# Designing a minibinder against a fungal F-box protein

The target was an F-box domain-containing protein from Friedmanniomyces endolithicus.

Target sequence: MIPSGSHQTRLAVAPSPRSPTTTTPDPTAATREVRPIRRSFLLDIPPELRNLIYEAVLASTGGAQFSANFHRKDLCFASALPRTNKQVRWEFSTAALSIADIHTIAPHFSFRHIVAFLNRLQDVDLRTLPTLKLPAQRRVVIELIPIGPLAPLFLDRWARRAAHPTKKGTEVNFEYRLPEGYVEDGAQWQRRYEWERQMTRMTPGRAREEFGRILEALRKGSTES

Starting binder sequence: MKFKKKGFSAQELIEYGFKKYDPDFMQEFLKYLEEKTGEDMNEVDDEVFVEAMEEFVEMKKKE

Folding the sequences together gives this model.
């Protein structure tokens, strides 16, 4: 008699191309093709449209952040999109690095976690994404917490790393801010004078310009009296 | 100071050092660290950082 799987059913179904989503009976091999929540429908949209969605989400949710906790090295987002799928996470994070503000805090003027963040960047994370409509800005916003005395060498080493000509992250632009409500005391004012003197001893170039941007942020936060 | 036995990371030790010591001390330590290791303070491994600070504190006590 006719084997159950090879004769009539196969012939009748195979010539019916209007059923293109034939689910394979191998659930382990097709976990991402079954209609259940195994596959993000977002990936069924062309990449140009996916990037428009990423741009809109990033614009509405305020970008991303990372912390000084070295054990939590990943970008954190308000949106749940990057938690739905590895490809979406990669695309969304790459878009964020290109067009959104990436926020972090430098407690006690320690920049080690920011250097670690830069060292982990891959070339693909920093690539120009031609399907994004918004221009790349590659901006990391660093909130400075100038509590306590500052050793000028900390700023010098960060400025040289941030402006380093060949290390990872040379495409990243840094913006420096003070916490809301920060009030500078007189001792910190005198130390800013020492920092300005240190900067004038630096060879003109990108590292000195970066150092100067940090000092400018500190100066703008001061109340002159 | 036995920072390694107390489990300090380099990040924790930087924050502790700014609270405990003056800025000139910390600046001298960073120069010592970079001379000893040949690496930038932001790149030095945590274990090496912590051991270097223990050595530096001990040296300064004898001065």
């Amino acid at each position: 008699m006719i084997p159950s799987g090879s004769h009539q059913t196969r012939l009748a179904v195979a010539p019916s191309p209007r059923s293109p989503t034939t689910t394979t009976p191998d659930p382990t091999a097709a976990t991402r093709e079954v209609r259940p929540i195994r596959r993000s429908f977002l990936l069924d949209i062309p990449p140009e449209l996916r990037n428009l969605i990423y741009e809109a989400v990033l614009a509405s949710t305020g970008g991303a952040q990372f912390s000084a906790n070295f054990h939590r090295k990943d970008l954190c987002f308000a949106s749940a999109l990057p938690r739905t799928n590895k490809q979406v996470r990669w695309e969304f994070s790459t878009a964020a690095l290109s067009i959104a503000d990436i926020h972090t805090i430098a407690p006690h003027f320690s920049f080690r976690h920011i250097v670690a963040f830069l060292n982990r960047l891959q070339d693909v994370d920093l690539r120009t994404l031609p399907t994004l409509k918004l221009p790349a800005q590659r901006r990391v916003v660093i909130e400075l917490i100038p509590i306590g005395p500052l050793a000028p060498l900390f700023l010098d080493r960060w400025a040289r790393r941030a402006a380093h000509p060949t290390k990872k992250g040379t495409e990243v632009n840094f913006e420096y801010r003070l916490p809301e409500g920060y009030v500078e005391d007189g001792a910190q004012w005198q130390r800013r004078y020492e920092w300005e003197r240190q900067m004038t001893r630096m060879t003109p170039g990108r590292a000195r310009e970066e150092f100067g941007r940090i000092l400018e942020a500190l100066r703008k936060g001061s109340t002159e009296s | 100071m036995k920072f390694k036995k107390k489990g300090f990371s380099a990040q924790e030790l930087i924050e502790y050092g700014f609270k405990k010591y003056d800025p000139d001390f910390m600046q001298e330590f960073l120069k010592y660290l970079e001379e000893k290791t040949g690496e930038d303070m932001n790149e030095v491994d945590d274990e090496v950082f912590v051991e270097a600070m223990e050595e530096f504190v001990e040296m300064k006590k004898k001065e």

All structures and outcomes described here were predicted by computation, and none was measured in an experiment.

## The target's F154 and its basic neighbours

The first step changed I to A at position 14, in the binder's second helix, where the isoleucine had rested against the target's F154. Predicted binding by the variant trailed that of its parent, the starting design, which was kept. A14 made no lasting contact, the binder shifted, and its F18 and E34 lost their packing against the target's F154 and R157, respectively. Alanine was probably too short to reach the aromatic ring and steady the surrounding contacts.

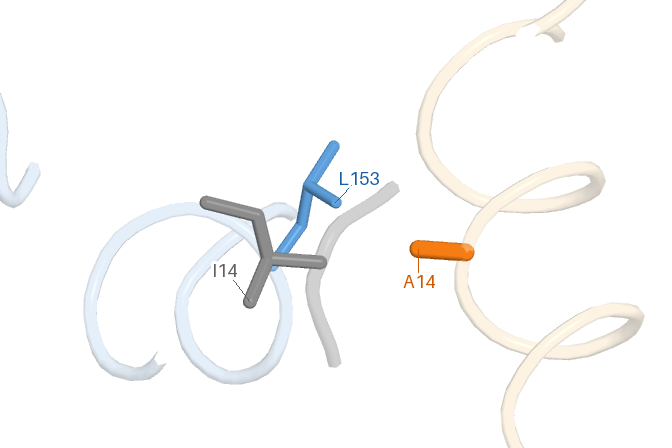
I to A at position 14 is shown near the target's L153, with the old binder laid onto the new pose and, as in all the close-ups, the old side chain gray, the new one orange and target residues blue. These views use one predicted model apiece and draw its polar contacts as dashes; only those that persist from model to model count as bonds in the text.

The second step changed E to K at position 34, in the third helix. The glutamate had lain against the target's R157 and formed a salt bridge with it. The predicted direction of binding was steeply downward, and the parent stayed. The variant could not be placed reliably on the target, so its contacts were unknown. A likely cause was that attraction to the arginine had become repulsion.

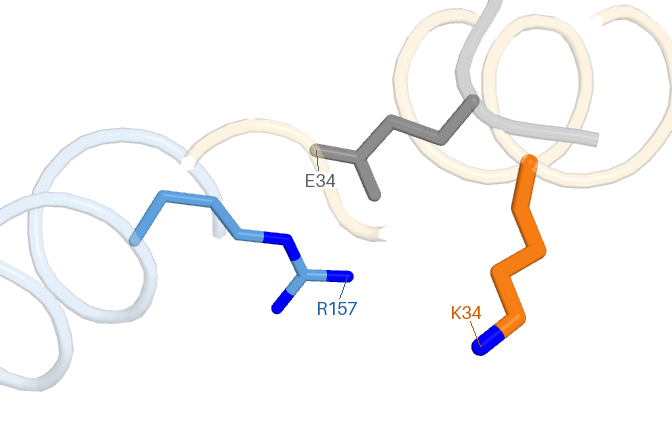
E to K at position 34 is shown with the target's R157, the variant laid onto the parent's pose.

The third step combined K to E at position 31 with M to T at position 41. K31, in the third helix, had only grazed the target's L153. M41, in the following loop, had packed against the target's F154 and R157 while its backbone hydrogen-bonded to R112. For this variant, predicted association was disfavored relative to the parent, and both changes were dropped. E31 remained marginal, and T41 kept the backbone bond but lost the packing, although the binder's I14 gained contact with the target's S110. The short, polar threonine was the more plausible cause, but neither change was tested alone.

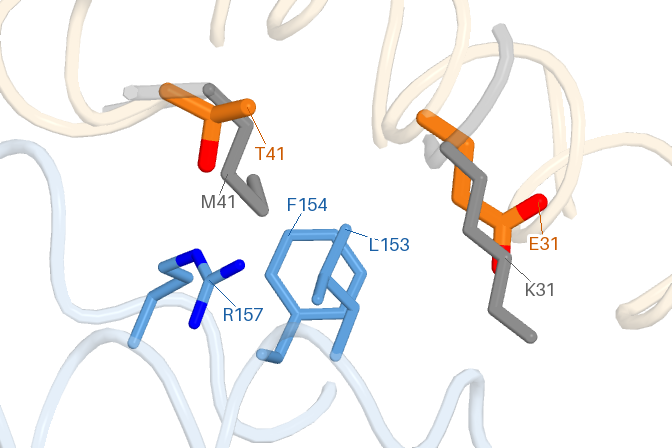
M to T at position 41 and K to E at position 31 are shown with the target's L153, F154 and R157.

The fourth step paired E to K at position 34 with D to N at position 46, in the fourth helix. The old residues had formed salt bridges with the target's R157 and R112, respectively. Introducing the pair was predicted to lower binding greatly, and it was discarded. No dependable pose emerged. Since the lysine alone had already done as much, the step revealed little about the asparagine.

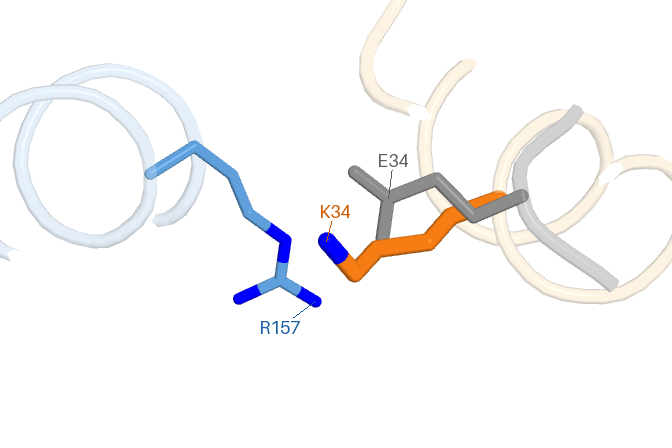
E to K at position 34, one of this step's changes, is shown with the target's R157, the variant laid onto the parent's pose.

The fifth step changed E to R at position 34, again replacing the salt-bridge partner of the target's R157. Modelled binding fell far behind that of the parent, which was retained. The variant's placement was again uncertain. Lysine and arginine differ in shape but had the same outcome, which pointed to their shared positive charge.

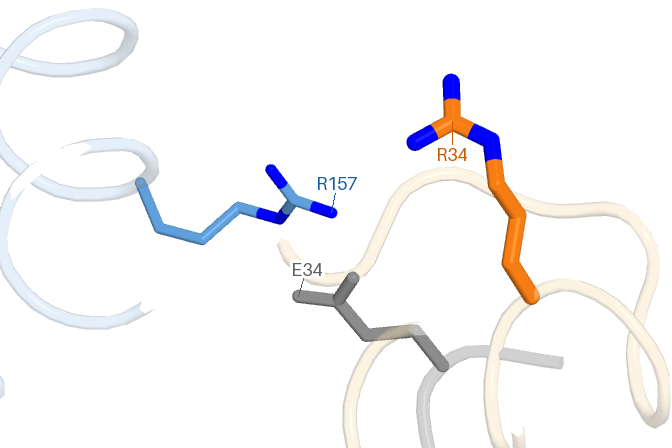
E to R at position 34 is shown with the target's R157, the variant laid onto the parent's pose.

The sixth step changed E to K at position 43. This loop glutamate had hydrogen-bonded to the target's N119 and formed salt bridges with R161 and K167. Predicted binding moved sharply downward, so the starting design remained the parent. No trustworthy pose was found. Presumably the lysine both removed the bridges and brought a positive charge to an already positive patch.

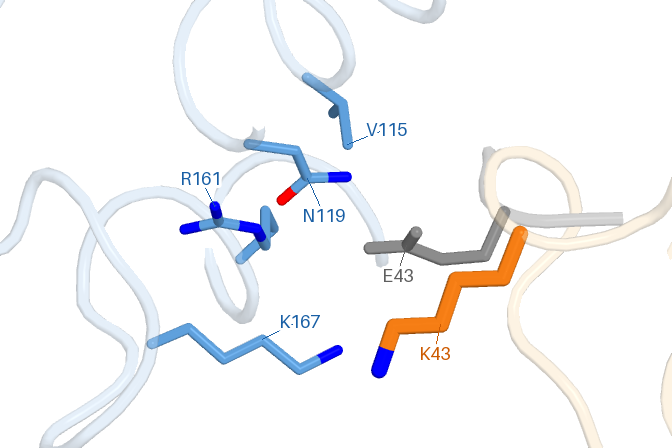
E to K at position 43 is shown with the target's V115, N119, R161 and K167, the variant laid onto the parent's pose.

## Around the target's R112

The seventh step changed A to G at position 10, in the second helix, where the alanine had packed against the target's R112. The variant's predicted association was favored over the parent's, and it became the new parent. G10 hardly met R112, but the binder's F49 now packed against that arginine, its S9 reached the target's F70, and its D40 formed a salt bridge with R157. The binder's Q27 lost contact with the target's L153. Glycine usually destabilizes a helix, but here removing a methyl group may have let the surfaces settle more closely.

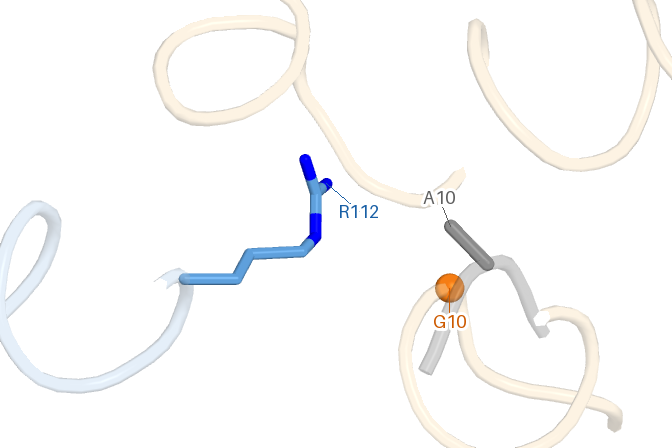
A to G at position 10 is shown with the target's R112.

The eighth step changed M to F at position 41. In this parent, the methionine had touched the target's L153, F154 and R157, with a backbone hydrogen bond to R112. Introducing phenylalanine was predicted to raise binding, and the change was carried forward. F41 kept all these partners. Elsewhere, the binder's E43 gained packing against the target's V115, while its D40 lost the bridge to R157. The contacts alone did not explain the gain, but a large, rigid, nonpolar ring may have filled the site better than flexible methionine or small threonine.

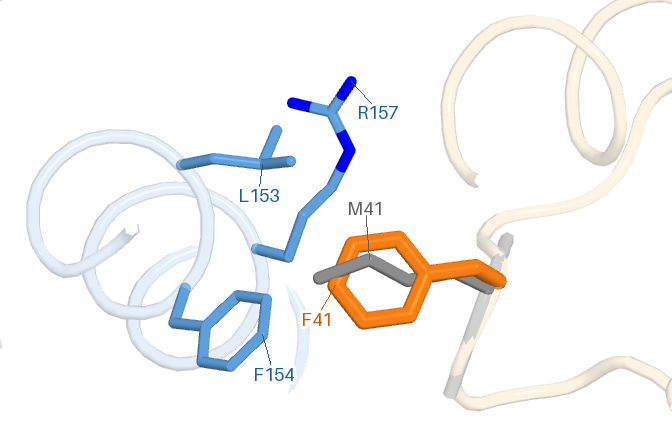
M to F at position 41 is shown with the target's L153, F154 and R157.

The ninth step combined E to I at position 34 with F to Y at position 41. E34 had bridged to the target's R157, and F41 had lain against L153, F154 and R157. Computed binding fell short of the parent's, and neither change was kept. I34 scarcely reached R157. Y41 hydrogen-bonded to the target backbone at F109 and F154 and packed against R112, F154 and R157, but no longer L153. The binder's D40 also regained its bridge. The loss of E34's charge, or the cost of burying a hydroxyl, might have outweighed these gains; the step could not separate the two.

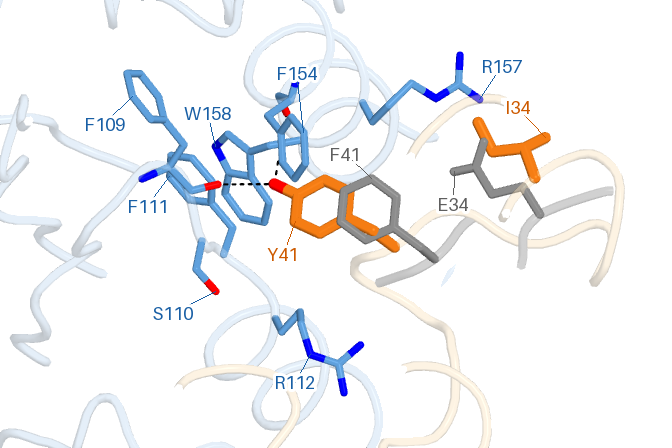
F to Y at position 41 and E to I at position 34 are shown with the target's F109 to R112, F154, R157 and W158.

The tenth step changed D to K at position 46, replacing the aspartate that had bridged to the target's R112. The predicted direction of binding was downward, and the parent was kept. K46 lay against the target's F70 instead, and the binder's E12 lost its own contact with that ring. Nonpolar packing by the lysine apparently did not repay the lost salt bridge.

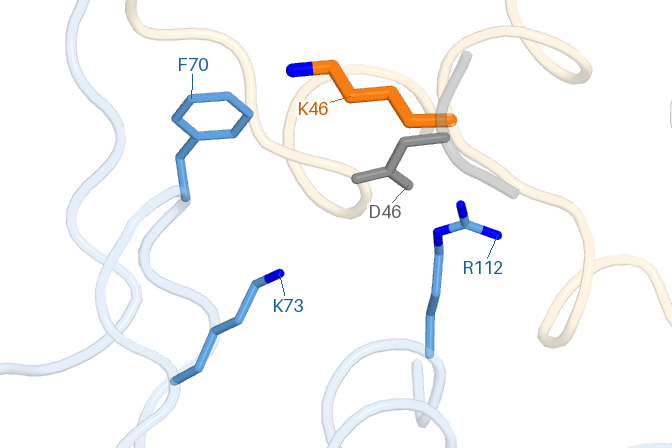
D to K at position 46 is shown with the target's F70, K73 and R112.

## The binder's second and third helices

The eleventh step changed E to K at position 12, where the glutamate had packed against the target's F70. Predicted association was on par with that of the parent, which stayed in place. K12 had no persistent partner. The binder's D40 regained its bridge to the target's R157, while its L30 and E43 lost packing against L153 and V115, respectively. This charge reversal was probably tolerated because E12 had no salt bridge to lose.

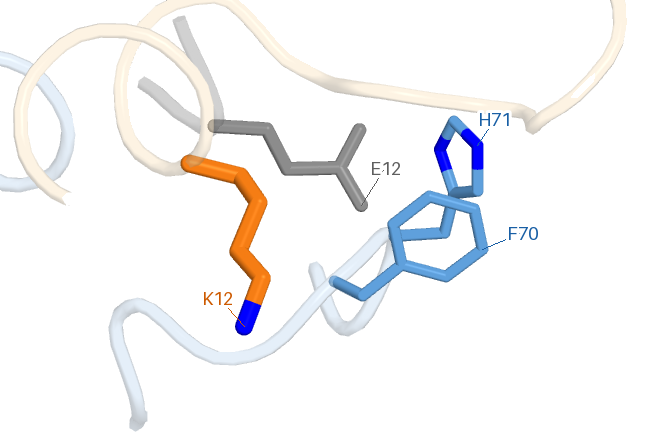
E to K at position 12 is shown with the target's F70 and H71.

The twelfth step changed L to A at position 30, in the third helix, where the leucine had touched the target's L153 and F154. Introducing alanine was predicted to leave binding essentially intact, and it was not adopted. A30 only brushed those residues, but the binder's Q27 now packed against L153 and hydrogen-bonded to its backbone, amid other small rearrangements. That neighbour may have made up for the missing bulk.

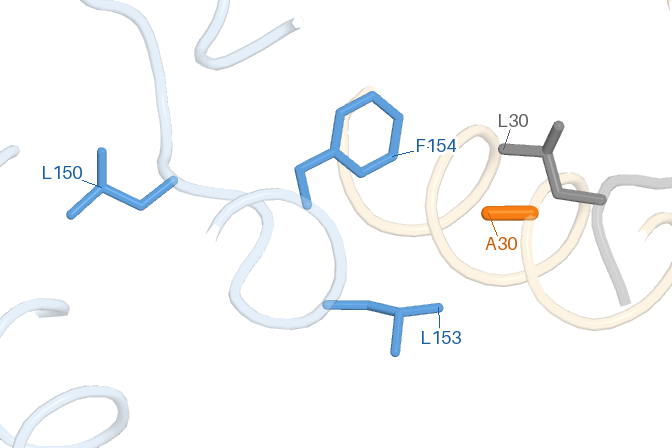
L to A at position 30 is shown with the target's L150, L153 and F154.

The thirteenth step combined Q to L at position 11 with I to L at position 14. Q11 had touched the target's F70 and hydrogen-bonded to S110, and I14 had rested on F154. Predicted binding surpassed that of the parent, and this variant took its place. L11 packed against the target's A68 and P107, while L14 stayed on F154. The binder's G7 gained a backbone hydrogen bond to the target's H71, and its S9 bonded to N69 and packed against H71. Its E12, Q27 and L30 each lost some packing. A nonpolar fit at position 11 may have drawn the preceding loop onto the target, although neither leucine could be credited alone.

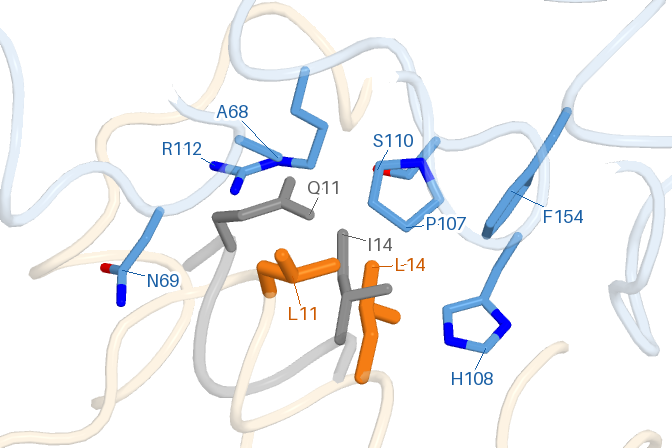
Q to L at position 11 and I to L at position 14 are shown with the target's A68, N69, P107, H108, S110, R112 and F154.

## The binder's loops

The fourteenth step changed E to R at position 43. The glutamate had hydrogen-bonded to the target's N119 and bridged to R161. Predicted binding went steeply downward, and the change was rejected. The binder adopted a different pose, in which R43 only skimmed the target's R112, V115 and N119. As with lysine here, repulsion from the basic patch was the likely cause.

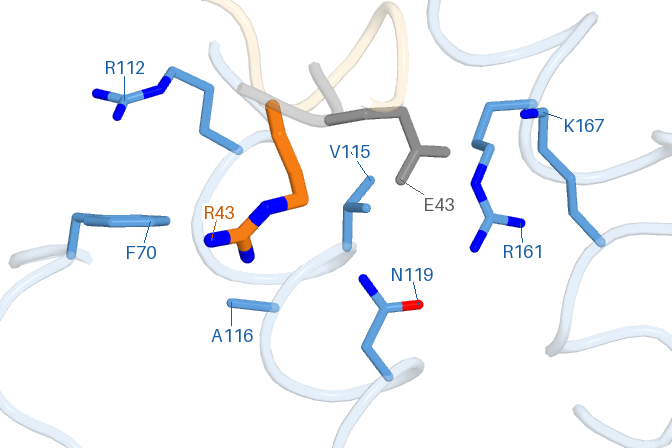
E to R at position 43 is shown with the target's F70, R112, V115, A116, N119, R161 and K167.

The fifteenth step changed G to L at position 7, in the loop before the second helix, whose backbone had hydrogen-bonded there to the target's H71. Modelled association was disfavored relative to the parent, so glycine stayed. L7 made only glancing contact with H71, and both that bond and the one from the binder's S9 to the target's N69 disappeared. Glycine may have allowed a backbone shape that leucine could not easily adopt.

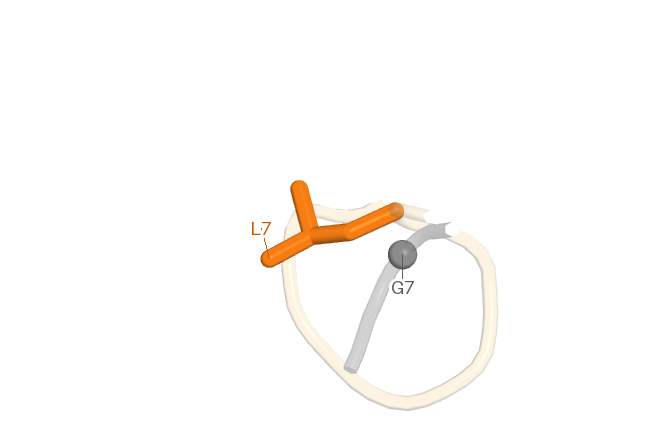
G to L at position 7 is shown, with no target residue close enough to be drawn.

The sixteenth step combined F to I at position 8 with D to V at position 40, both in loops. F8 had only grazed the target's H71, and D40 had bridged to R157. Introducing the pair was predicted to lower binding greatly, and the parent was retained. I8 had no stable contact, and V40 merely packed against R157. The pose shifted, and the binder's G7 and S9 lost their hold on the target's H71 and N69. Either a disturbed loop or the lost charge could have been responsible, as could both.

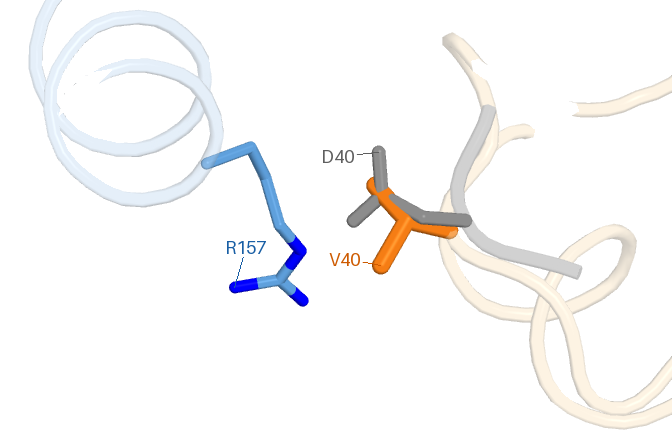
D to V at position 40, one of this step's changes, is shown with the target's R157.

## The interface as a whole

The best design came from the thirteenth step and carried A to G at position 10, Q to L at position 11, I to L at position 14 and M to F at position 41. Its interface was modelled with confidence, and its predicted binding was far stronger than that of the starting design.

Final binder sequence: MKFKKKGFSGLELLEYGFKKYDPDFMQEFLKYLEEKTGEDFNEVDDEVFVEAMEEFVEMKKKE

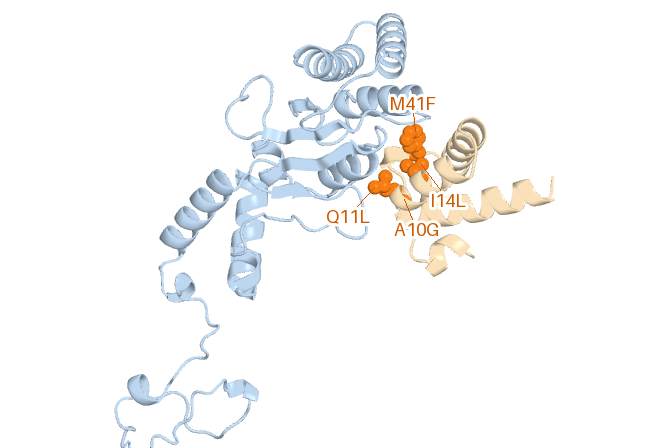
The final complex is shown with the target pale blue, the binder pale orange and the side chains that differ from the start as orange spheres.

The predictions favored acidic binder residues facing the target's arginines: E34 at R157, E43 at R161 and D46 at R112. D40 also bridged to R157, but its value was not isolated. They favored substantial nonpolar side chains against the target's F154, with leucine or isoleucine at position 14 and phenylalanine at position 41. Leucine at position 11, against the target's A68 and P107, was favored together with L14. Glycine was preferred at position 10 beside the target's R112, and at position 7, where the binder's loop bonded to H71.

Positions 12 and 30 tolerated the changes tried. The predictions argued most strongly against positive charge at positions 34 and 43, and also against lysine at 46, alanine at 14 and leucine at 7.